# Nanobody substitutions against dinitrogenase iron-molybdenum cofactor

Target, dinitrogenase iron-molybdenum cofactor (bacterial; possibly one domain of the protein): MKIAIPTEQGQLYGHFGHCPQVTLFTLNGLDVVEVELLDAPPHKPGVLPTWLRDKGATVVIAGSMGQHALALLAKFGIRTIVGAPKATPAELVDAYLAGTLLEGENDCHHDHHHHDHEHHCESER

Starting nanobody, the first reference, with residues numbered sequentially along the chain rather than by an antibody scheme: DVQLVESGGGLVQPGGSLRLSCAASESISSSDDLAWYRQGPGEQRELVAVIYSFGATAYADSVKGRFTISRDNAKNMVYLLMSNLRPEDTAVYYCNRDAKDPWGQGTQVTVSS

Predicted complex (target, then binder):
Amino acid sequence: MKIAIPTEQGQLYGHFGHCPQVTLFTLNGLDVVEVELLDAPPHKPGVLPTWLRDKGATVVIAGSMGQHALALLAKFGIRTIVGAPKATPAELVDAYLAGTLLEGENDCHHDHHHHDHEHHCESER
Amino acid sequence: DVQLVESGGGLVQPGGSLRLSCAASESISSSDDLAWYRQGPGEQRELVAVIYSFGATAYADSVKGRFTISRDNAKNMVYLLMSNLRPEDTAVYYCNRDAKDPWGQGTQVTVSS
Repeated sequence: MKIAIPTEQGQLYGHFGHCPQVTLFTLNGLDVVEVELLDAPPHKPGVLPTWLRDKGATVVIAGSMGQHALALLAKFGIRTIVGAPKATPAELVDAYLAGTLLEGENDCHHDHHHHDHEHHCESER
Repeated sequence: DVQLVESGGGLVQPGGSLRLSCAASESISSSDDLAWYRQGPGEQRELVAVIYSFGATAYADSVKGRFTISRDNAKNMVYLLMSNLRPEDTAVYYCNRDAKDPWGQGTQVTVSS
């Protein structure tokens, strides 16, 4: 199992498609056997989900994610957790493995003051 | 709170080596993940290297193969061995536990061409 976490400055980066880095955890059962800190590919539609598939990612833990990226990850058989809190990648993986990581709302909106269901999240195409 | 104090920076020629040290004011838990960050002039602070509590290490692509992070929990120390230094490695280097406040003053590394 490989768990991928969009990363900036050692913490979860809130917008999946714009992260500067990805932290990739390779697990054998519940044991982390390798961790990679990788520069993210160019920020273009479909590139990050395809790149994650090619890296062998099976799970993505993210803050917000556009619907196109969600659909593409689902097509690739990659499980997605959205609405994760700002934390270090290791903290998020520990919570995921312990079953304590709660899925939140996918806040694709750039407005943090109010959740407005009339707002459309313009996903990367 | 644990204070982390960086040292070992300085002026070095390209291709040179430095070893940075980070002293903790109290015992570092075996469950702590420890990391080195750097901030160049006018840049955001970036993660350079991490040593996880379970012993794995990870490095930014820009330093992979040149830098080595290590820890000595008995001495409450974290180290960054930097080799084959380049001008673009010029920055203030910080160590940190779990990417949390507070941050230390850092140690300046200058690689002069």

The structures here are computed models, and every stated effect on binding comes from a computed interface score, not from a measurement.

## 1. p.Tyr52Ile/p.Phe54Ile

Both substitutions fell in CDR2 of the nanobody. In the reference, Tyr52 lay against the target's Val35 and Ala90, while Phe54 covered Val32 and Val35. The mutant exchanged both aromatic rings for branched aliphatic side chains.

It was predicted to strongly destabilize the complex, and the reference stayed in place. The model did not settle on a reliable binding arrangement, so no new contacts can be read. Isoleucine is greasy enough for a valine-rich surface, but the loss of two broad, flat rings probably mattered.

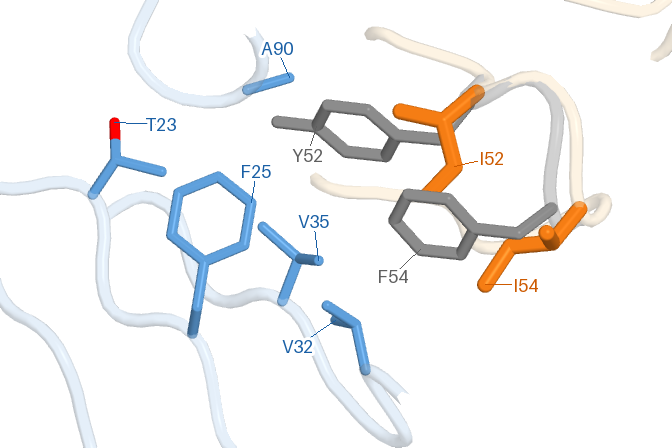
Close-up of p.Tyr52Ile/p.Phe54Ile laid onto the reference pose, with the old side chains in gray, the new ones in orange and target residues including Val32, Val35 and Ala90 in blue. Each close-up shows one of several predicted models, with close polar atoms joined by dashes; the text counts only contacts that most of the models share.

## 2. p.Tyr52Lys/p.Tyr59Glu

This mutant placed a positive charge at 52 and a negative one at 59, both in CDR2. Tyr52 had rested on target Val35 and Ala90; Tyr59 had only grazed target Leu37.

The pair was predicted to impair binding severely, so the reference was kept. The modelled interface was too uncertain to show where either new side chain went. A likely contributor was the cost of setting a charged lysine against the apolar Val35 and Ala90, though the share of each substitution is unknown.

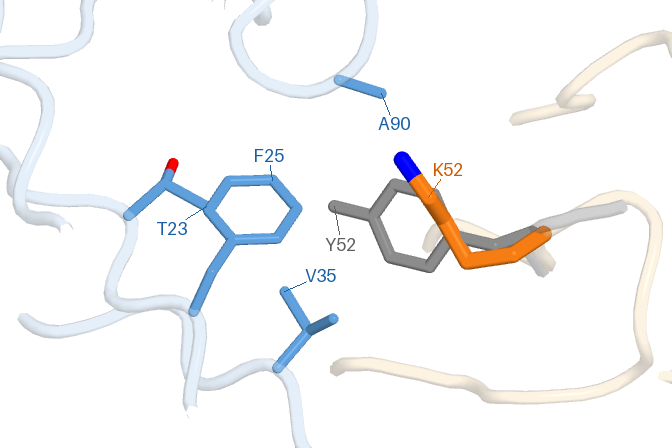
Close-up of p.Tyr52Lys laid onto the reference pose, with target Thr23, Phe25, Val35 and Ala90.

## 3. p.Ala58Pro/p.Tyr59Gln

Two neighbors in CDR2 changed together. Ala58 had touched target Val35, and Tyr59 had made only a marginal contact with target Leu37. Proline stiffens the backbone, and glutamine swaps an aromatic ring for a flexible polar chain.

The mutant was predicted to destabilize the complex, a clear loss though not among the largest kind, and the reference remained. In the model the nanobody had moved to a different placement, where Pro58 leaned on target Leu102 and Gln59 came only slightly into contact with that same leucine. The original interface had therefore been given up, but the contacts do not say which substitution was responsible.

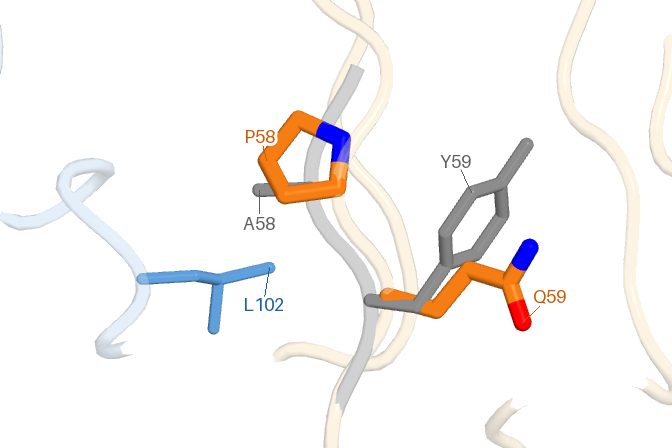
Close-up of p.Ala58Pro/p.Tyr59Gln, with the old binder laid onto the new pose and target Leu102 drawn.

## 4. p.Tyr52Ile/p.Lys100Arg

Here a CDR2 substitution met one in CDR3. Tyr52 contacted target Val35 and Ala90, and Lys100 formed a salt bridge with target Glu91. Arginine keeps the positive charge of lysine but carries it on a bulkier group.

The mutant was predicted to impair binding by a wide margin, leaving the reference unchanged. No dependable arrangement emerged from which to judge whether Arg100 still paired with Glu91. Since the charge was conserved at 100, losing the tyrosine ring at 52 is a plausible part of the cause, but the two effects were not separated.

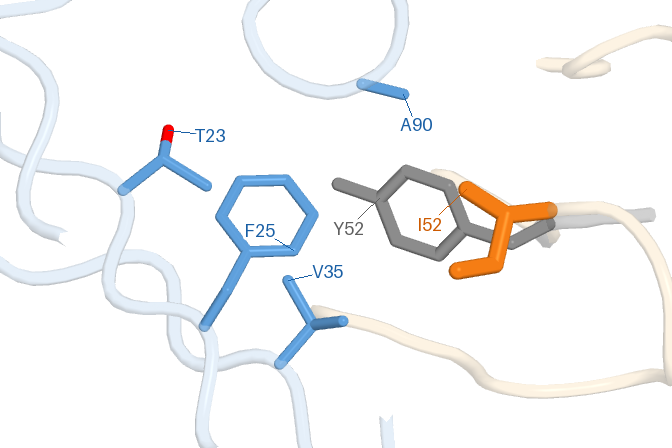
Close-up of p.Tyr52Ile laid onto the reference pose, with target Thr23, Phe25, Val35 and Ala90.

## 5. p.Phe54Leu/p.Ala99Thr

Phe54 in CDR2 covered target Val32 and Val35, and Ala99 in CDR3 sat against target Gln11. The mutant put a smaller aliphatic side chain at 54 and a larger, polar one at 99.

A strongly destabilized complex was predicted, and the reference carried on as before. The new contacts could not be assigned with any assurance. Leucine is apolar like phenylalanine but has no ring, so it probably covered the two valines less fully; the extra bulk at 99 may also have counted.

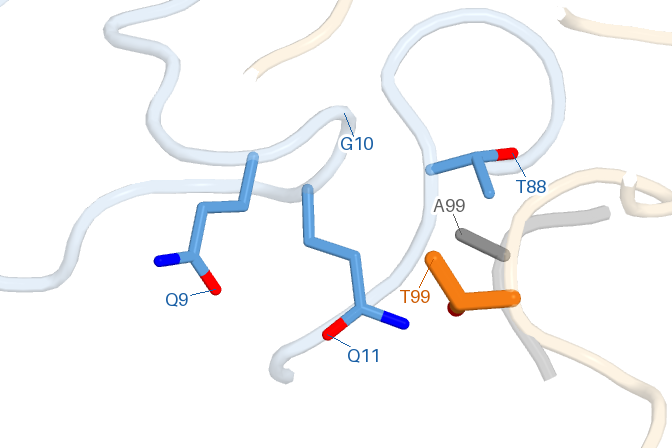
Close-up of p.Ala99Thr laid onto the reference pose, with target Gln9, Gly10, Gln11 and Thr88.

## 6. p.Tyr52Phe/p.Ala99Pro

The substitution at 52 removed only the tyrosine hydroxyl and kept the ring that lay on target Val35 and Ala90. At 99, the small alanine beside target Gln11 gave way to a rigid proline.

Even so, the mutant was predicted to bind far less well than the reference, which was retained. The modelled pose was not trustworthy enough to list contacts. Proline restricts the backbone, which could have disturbed CDR3, but the missing hydroxyl at 52 cannot be excluded as a cause.

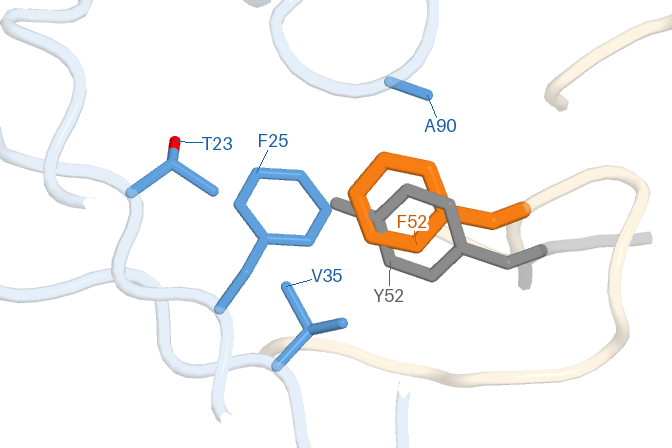
Close-up of p.Tyr52Phe, with target Thr23, Phe25, Val35 and Ala90.

## 7. p.Tyr52Val/p.Phe54Glu

Both CDR2 aromatics changed again, this time to a short aliphatic side chain and an acidic one. Tyr52 had contacted target Val35 and Ala90; Phe54 had contacted target Val32 and Val35.

Binding was predicted to be greatly impaired, and the reference did not change. The model gave no firm placement for the new side chains. Glutamate is a poor match for a pair of valines because its charge prefers water, which probably added to the loss of both rings.

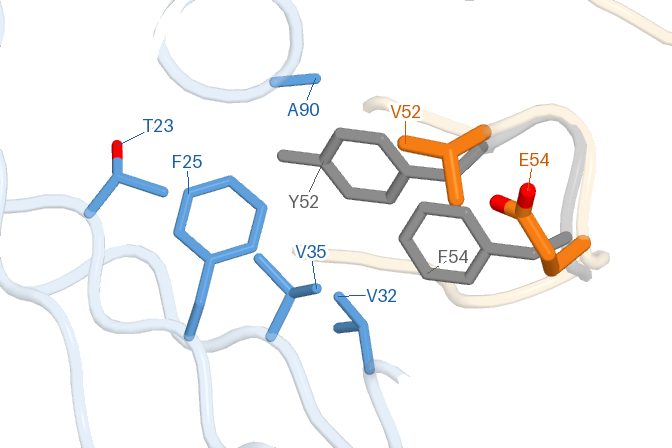
Close-up of p.Tyr52Val/p.Phe54Glu laid onto the reference pose, with target Thr23, Phe25, Val32, Val35 and Ala90.

## 8. p.Tyr59Gln/p.Asp98Leu

Tyr59 in CDR2 made only a slight contact with target Leu37. Asp98 in CDR3 lay close to target Glu91, placing two negative charges near each other. The mutant introduced a neutral polar side chain at 59 and an apolar one at 98.

It was predicted to stabilize the complex, a clear gain, and became the new reference, carrying Gln59 and Leu98 forward. Leu98 now rested on target Thr88, and its backbone hydrogen-bonded to Gln11. Elsewhere, the Tyr37 side chain gained a hydrogen bond to the backbone of Gln9, and Leu47 also reached Gln9, while Ala99 loosened its hold on Gln11. Gln59 still only skimmed Leu37. Relief of the repulsion between Asp98 and Glu91 is a likely reason, although the pair was not tested apart.

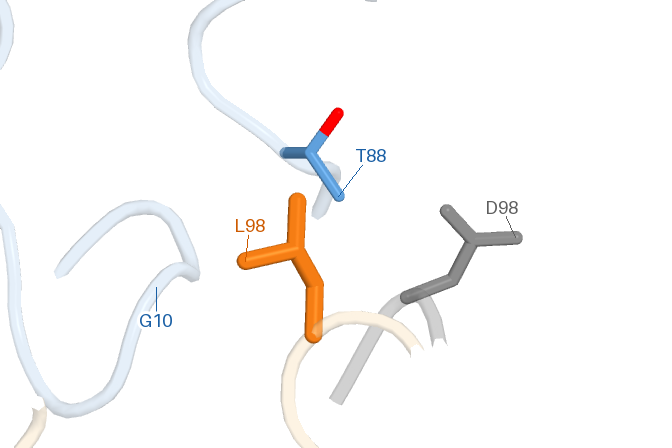
Close-up of p.Asp98Leu, with the old binder laid onto the new pose and target Gly10 and Thr88 drawn.

## 9. p.Tyr52Leu/p.Ala99Arg

In the new reference, Tyr52 still lay on target Val35 and Ala90, and Ala99 had slight contact with target Gln9 and Gln11. The mutant replaced them with an aliphatic side chain and a long, positively charged one.

It was predicted to destabilize the complex to a plain degree, and the reference was kept. Leu52 held Val35 but lost Ala90, and Phe54 let go of Val35. Arg99 did find partners: its side chain hydrogen-bonded to the backbone of target Glu8 and lay against Gln9. It also came near the like-charged Lys86, a probable penalty that may have offset those gains.

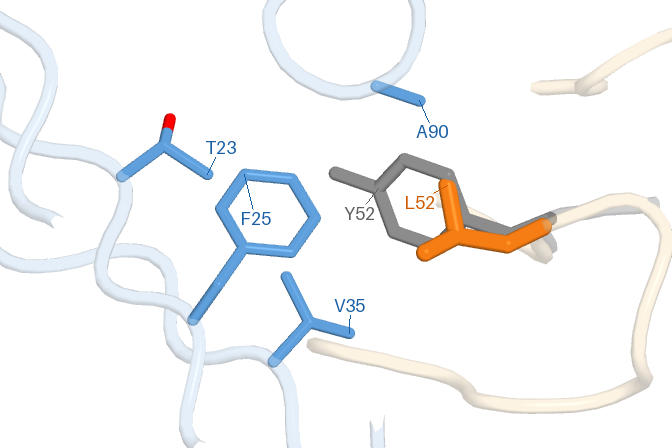
Close-up of p.Tyr52Leu, with target Thr23, Phe25, Val35 and Ala90.

## 10. p.Tyr52Ile/p.Ala99Leu

Tyr52 contacted target Val35 and Ala90, and Ala99 lightly touched Gln9 and Gln11. Both positions received aliphatic side chains, a larger one than before at 99.

The mutant was predicted to impair binding heavily, so the reference stood. Ile52 kept Val35 without Ala90, and Phe54 again lost its contact with Val35. Leu99 settled more firmly on Gln9 and Gln11, so extra contact there did not rescue the design. The ringless side chain at 52 probably left the apolar patch less well covered.

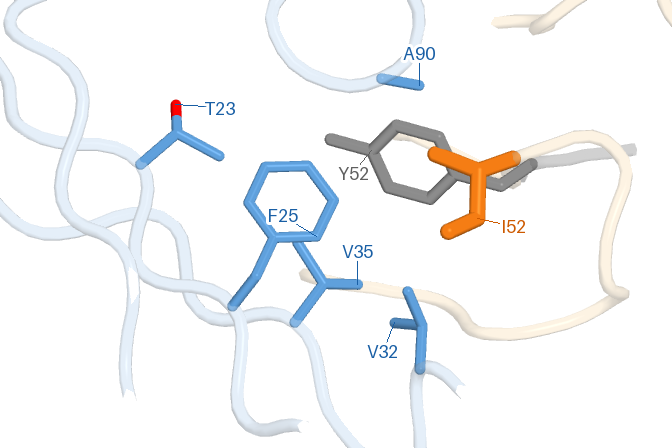
Close-up of p.Tyr52Ile, with target Thr23, Phe25, Val32, Val35 and Ala90.

## 11. p.Ala58Glu/p.Leu98His

Ala58 in CDR2 touched target Val35. Leu98 in CDR3 rested on target Thr88, with its backbone hydrogen-bonded to Gln11. The mutant placed an acid at 58 and a polar aromatic ring at 98.

The complex was predicted to be strongly destabilized, and the reference was not replaced. The modelled arrangement was too doubtful to reveal new contacts. A negative charge at 58 was probably unwelcome beside apolar Val35, but histidine at 98 changed at the same time.

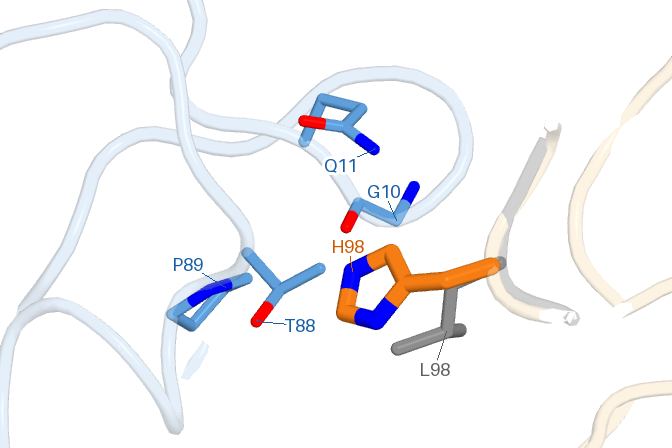
Close-up of p.Leu98His laid onto the reference pose, with target Gly10, Gln11, Thr88 and Pro89.

## 12. p.Leu98His/p.Ala99Ser

Two adjacent CDR3 residues changed. Leu98 contacted target Thr88 and hydrogen-bonded through its backbone to Gln11; Ala99 was only lightly engaged with Gln9 and Gln11.

Binding was predicted to be far weaker, and the reference was retained. Yet His98 preserved both of leucine's interactions, and Ser99 added a side-chain hydrogen bond to the backbone of Gln9 as well as contact with Gln11. The losses were at a distance: Tyr37 no longer hydrogen-bonded to Gln9, and Leu47 withdrew from it. These shifts do not fully explain so large a drop; the greater polarity of both new side chains may have contributed.

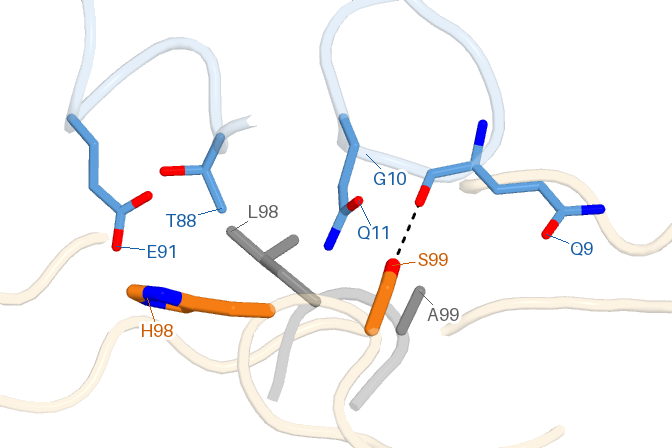
Close-up of p.Leu98His/p.Ala99Ser, with target Gln9, Gly10, Gln11, Thr88 and Glu91.

## 13. p.Tyr52Val/p.Leu98Gln

Tyr52 lay on target Val35 and Ala90, while Leu98 touched Thr88 and used its backbone to hydrogen-bond to Gln11. Valine is much smaller than tyrosine, and glutamine is polar where leucine is apolar.

This mutant was predicted to impair binding severely, with no change of reference. Its contacts could not be established from the model. Less apolar coverage at both positions is a reasonable explanation, without a way to apportion it.

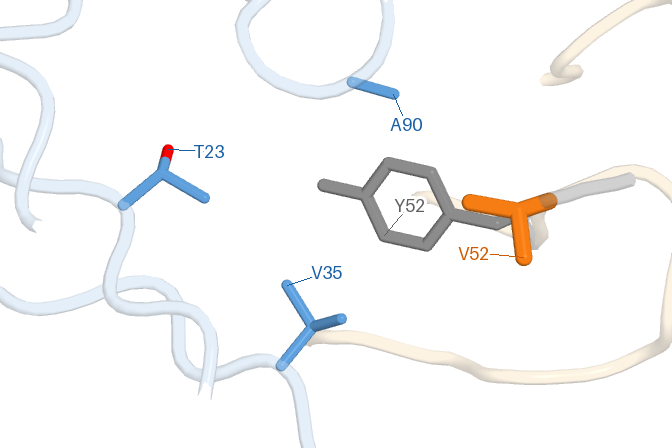
Close-up of p.Tyr52Val laid onto the reference pose, with target Thr23, Val35 and Ala90.

## 14. p.Tyr52Phe/p.Phe54Val

Position 52 kept its ring but lost its hydroxyl, while position 54 lost its ring altogether. The old residues had covered target Val35 and Ala90, and target Val32 and Val35, respectively.

A large destabilization was predicted, and the reference remained as it was. The pose was again too uncertain for a contact-by-contact reading. Valine's small side chain probably could not replace the surface that Phe54 offered, though the change at 52 may have added to the harm.

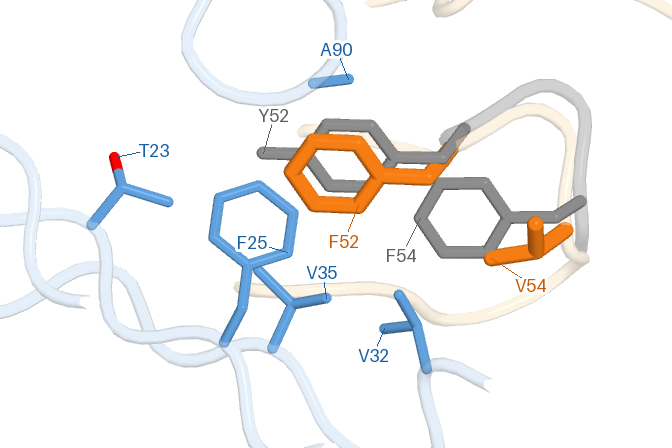
Close-up of p.Tyr52Phe/p.Phe54Val, with target Thr23, Phe25, Val32, Val35 and Ala90.

## 15. p.Ala58Pro/p.Leu98Met

Ala58 touched target Val35; Leu98 rested on Thr88, with a backbone hydrogen bond to Gln11. Proline offered a little more apolar surface at 58, and methionine offered a longer, unbranched apolar chain at 98.

The mutant was predicted to improve binding clearly and became the reference, now carrying Pro58, Gln59 and Met98. Pro58 reached both Val35 and Glu36. Met98 contacted Gly10 and Thr88 and kept the backbone hydrogen bond to Gln11. Tyr52 and Phe54 each gained contact with target Phe25, and Ala56 gained Val35. Broader apolar contact probably helped, but credit cannot be divided between the two substitutions.

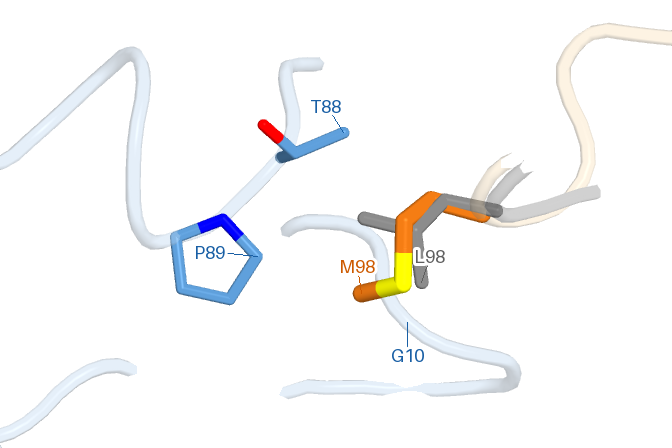
Close-up of p.Leu98Met, with target Gly10, Thr88 and Pro89.

## 16. p.Asp33Ser/p.Gln59Leu

Both old residues were peripheral. Asp33 in CDR1 only brushed target Ala90, and Gln59 in CDR2 only brushed target Leu37. The mutant removed a charge at 33 and made 59 apolar.

It was nevertheless predicted to bind much less well, and the reference was kept. Ser33 had no lasting contact with the target, and Leu59 touched Leu37 as slightly as glutamine had. The contacts do not account for a loss of this size.

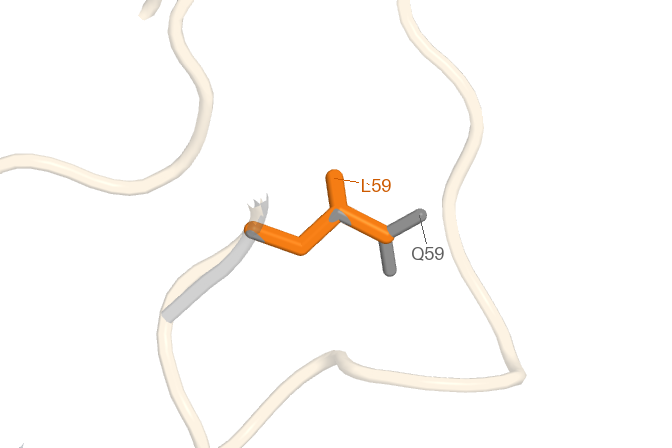
Close-up of p.Gln59Leu, with no target residue close enough to be drawn.

## 17. p.Tyr52Phe/p.Ala99Arg

Tyr52 now contacted target Phe25, Val35 and Ala90, and Ala99 lay lightly near Gln9 and Gln11. The mutant dropped the hydroxyl at 52 and set a long, positively charged side chain at 99.

The complex was predicted to be greatly destabilized, so the reference persisted. Phe52 kept Val35 and Ala90 but lost Phe25, as did Phe54, while Pro58 gained Leu37. Arg99 hydrogen-bonded through its side chain to the backbone of Glu8 and lay on Gln9 and Gln11, yet it also approached target Lys86. Repulsion between those two positive charges is one likely cost.

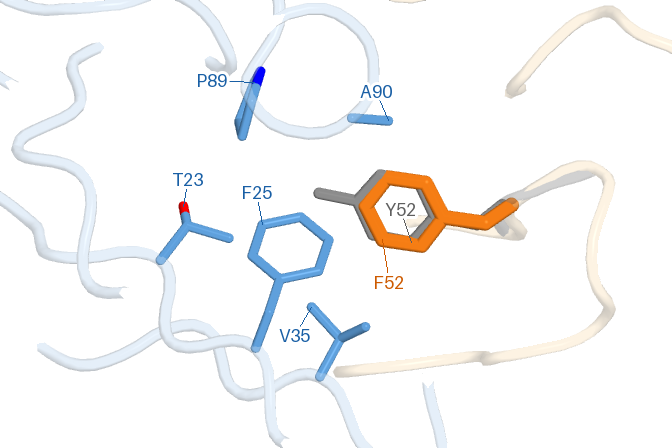
Close-up of p.Tyr52Phe, with target Thr23, Phe25, Val35, Pro89 and Ala90.

## 18. p.Gln59Phe/p.Met98Ser

Gln59 had slight contact with target Leu37. Met98 touched Gly10 and Thr88, with its backbone hydrogen-bonded to Gln11. The mutant added an aromatic ring at 59 and left a short, polar side chain at 98.

It was predicted to impair binding severely, and the reference held. The nanobody took up another placement in the model, with Ser98 against the target's Ala98 and Phe59 just reaching target Leu102. Serine probably offered too little apolar surface to replace methionine, but the new ring at 59 could also have favored the shift.

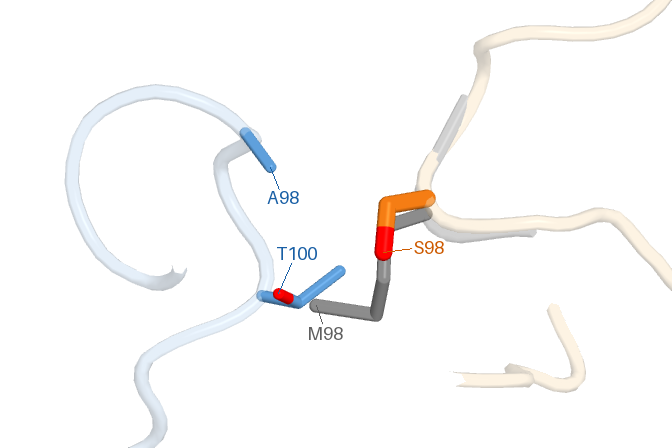
Close-up of p.Met98Ser, with the old binder laid onto the new pose and target Ala98 and Thr100 drawn.

## 19. p.Pro58Arg/p.Met98Leu

Pro58 lay against target Val35 and Glu36. Met98 contacted Gly10 and Thr88 and hydrogen-bonded to Gln11 through its backbone. The mutant brought a long, positively charged side chain to 58 and returned leucine to 98.

The prediction was a strongly destabilized complex, and the reference was left unaltered. No convincing interface was modelled, so a possible attraction between Arg58 and Glu36 could not be confirmed. Arginine's charge and bulk probably suited Val35 poorly; leucine had been acceptable at 98 in an earlier reference.

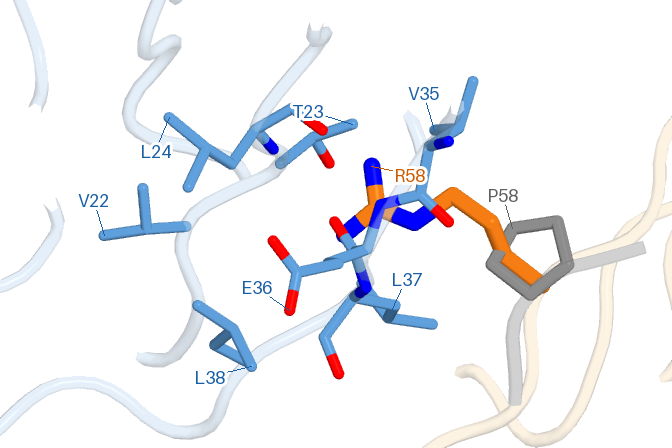
Close-up of p.Pro58Arg laid onto the reference pose, with target residues including Val35, Glu36 and Leu37.

## Final design

The best design was the mutant from trial 15, which differs from the starting nanobody by p.Ala58Pro/p.Tyr59Gln/p.Asp98Met. It was predicted to bind far better than the start, with a confidently modelled interface.

Final nanobody: DVQLVESGGGLVQPGGSLRLSCAASESISSSDDLAWYRQGPGEQRELVAVIYSFGATPQADSVKGRFTISRDNAKNMVYLLMSNLRPEDTAVYYCNRMAKDPWGQGTQVTVSS

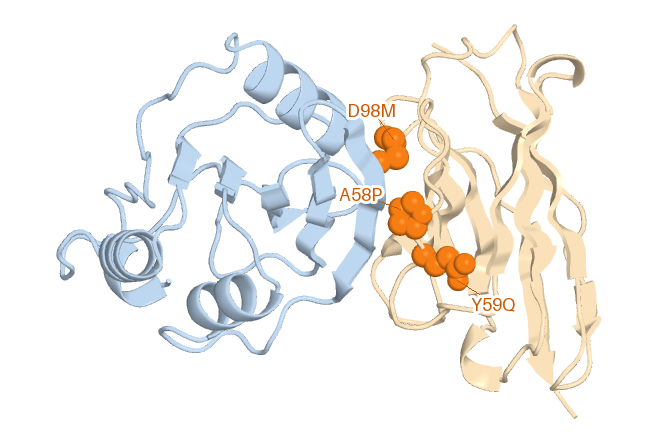
The whole final complex, with the target in pale blue, the binder in pale orange and the side chains that differ from the start as orange spheres.

## What this target wants from a binder

The predictions favor an apolar, aromatic CDR2 face against the target's Phe25, Val32 and Val35. Tyr52 was best left alone: isoleucine, leucine, valine, lysine and phenylalanine all accompanied losses, perhaps because none combines a ring with a hydroxyl. Phe54 also appears to need its ring, since isoleucine, leucine, valine and glutamate all fared worse. Every one of these tests included a second substitution, so the cost of each change alone remains unknown.

At 58, a compact apolar residue is favored beside Val35. Proline accompanied a gain in one background and a loss in another, so its value depends on context; glutamate and arginine both appeared in strongly impaired mutants. Position 59 is peripheral, and glutamine is tolerated there, but its own contribution was never isolated.

In CDR3, position 98 favors a medium-sized apolar side chain near Gly10 and Thr88. Leucine and methionine appeared in the improved designs, whereas aspartate faced the like charge of Glu91, and histidine, glutamine and serine accompanied large losses. Position 99 is best kept as small alanine: every replacement was larger, and none came with a gain. Arginine there also approached Lys86.

Lys100 suits the acidic Glu91 and is worth keeping; arginine was tried only alongside a change at 52. Framework contacts complete the interface, with Tyr37 and Arg45 hydrogen-bonding to Gln9, Leu47 lying on Leu37, and Asp61 hydrogen-bonding to the backbone of Asp39 despite their like charges. None of these four was varied, so the models support preserving them but do not show what else might work.

The main things to avoid are charges facing the valines, loss of the CDR2 rings, negative charge near Glu91 and added bulk at 99. New contacts alone are not a reliable guide, since several mutants gained some and were still predicted to bind less well.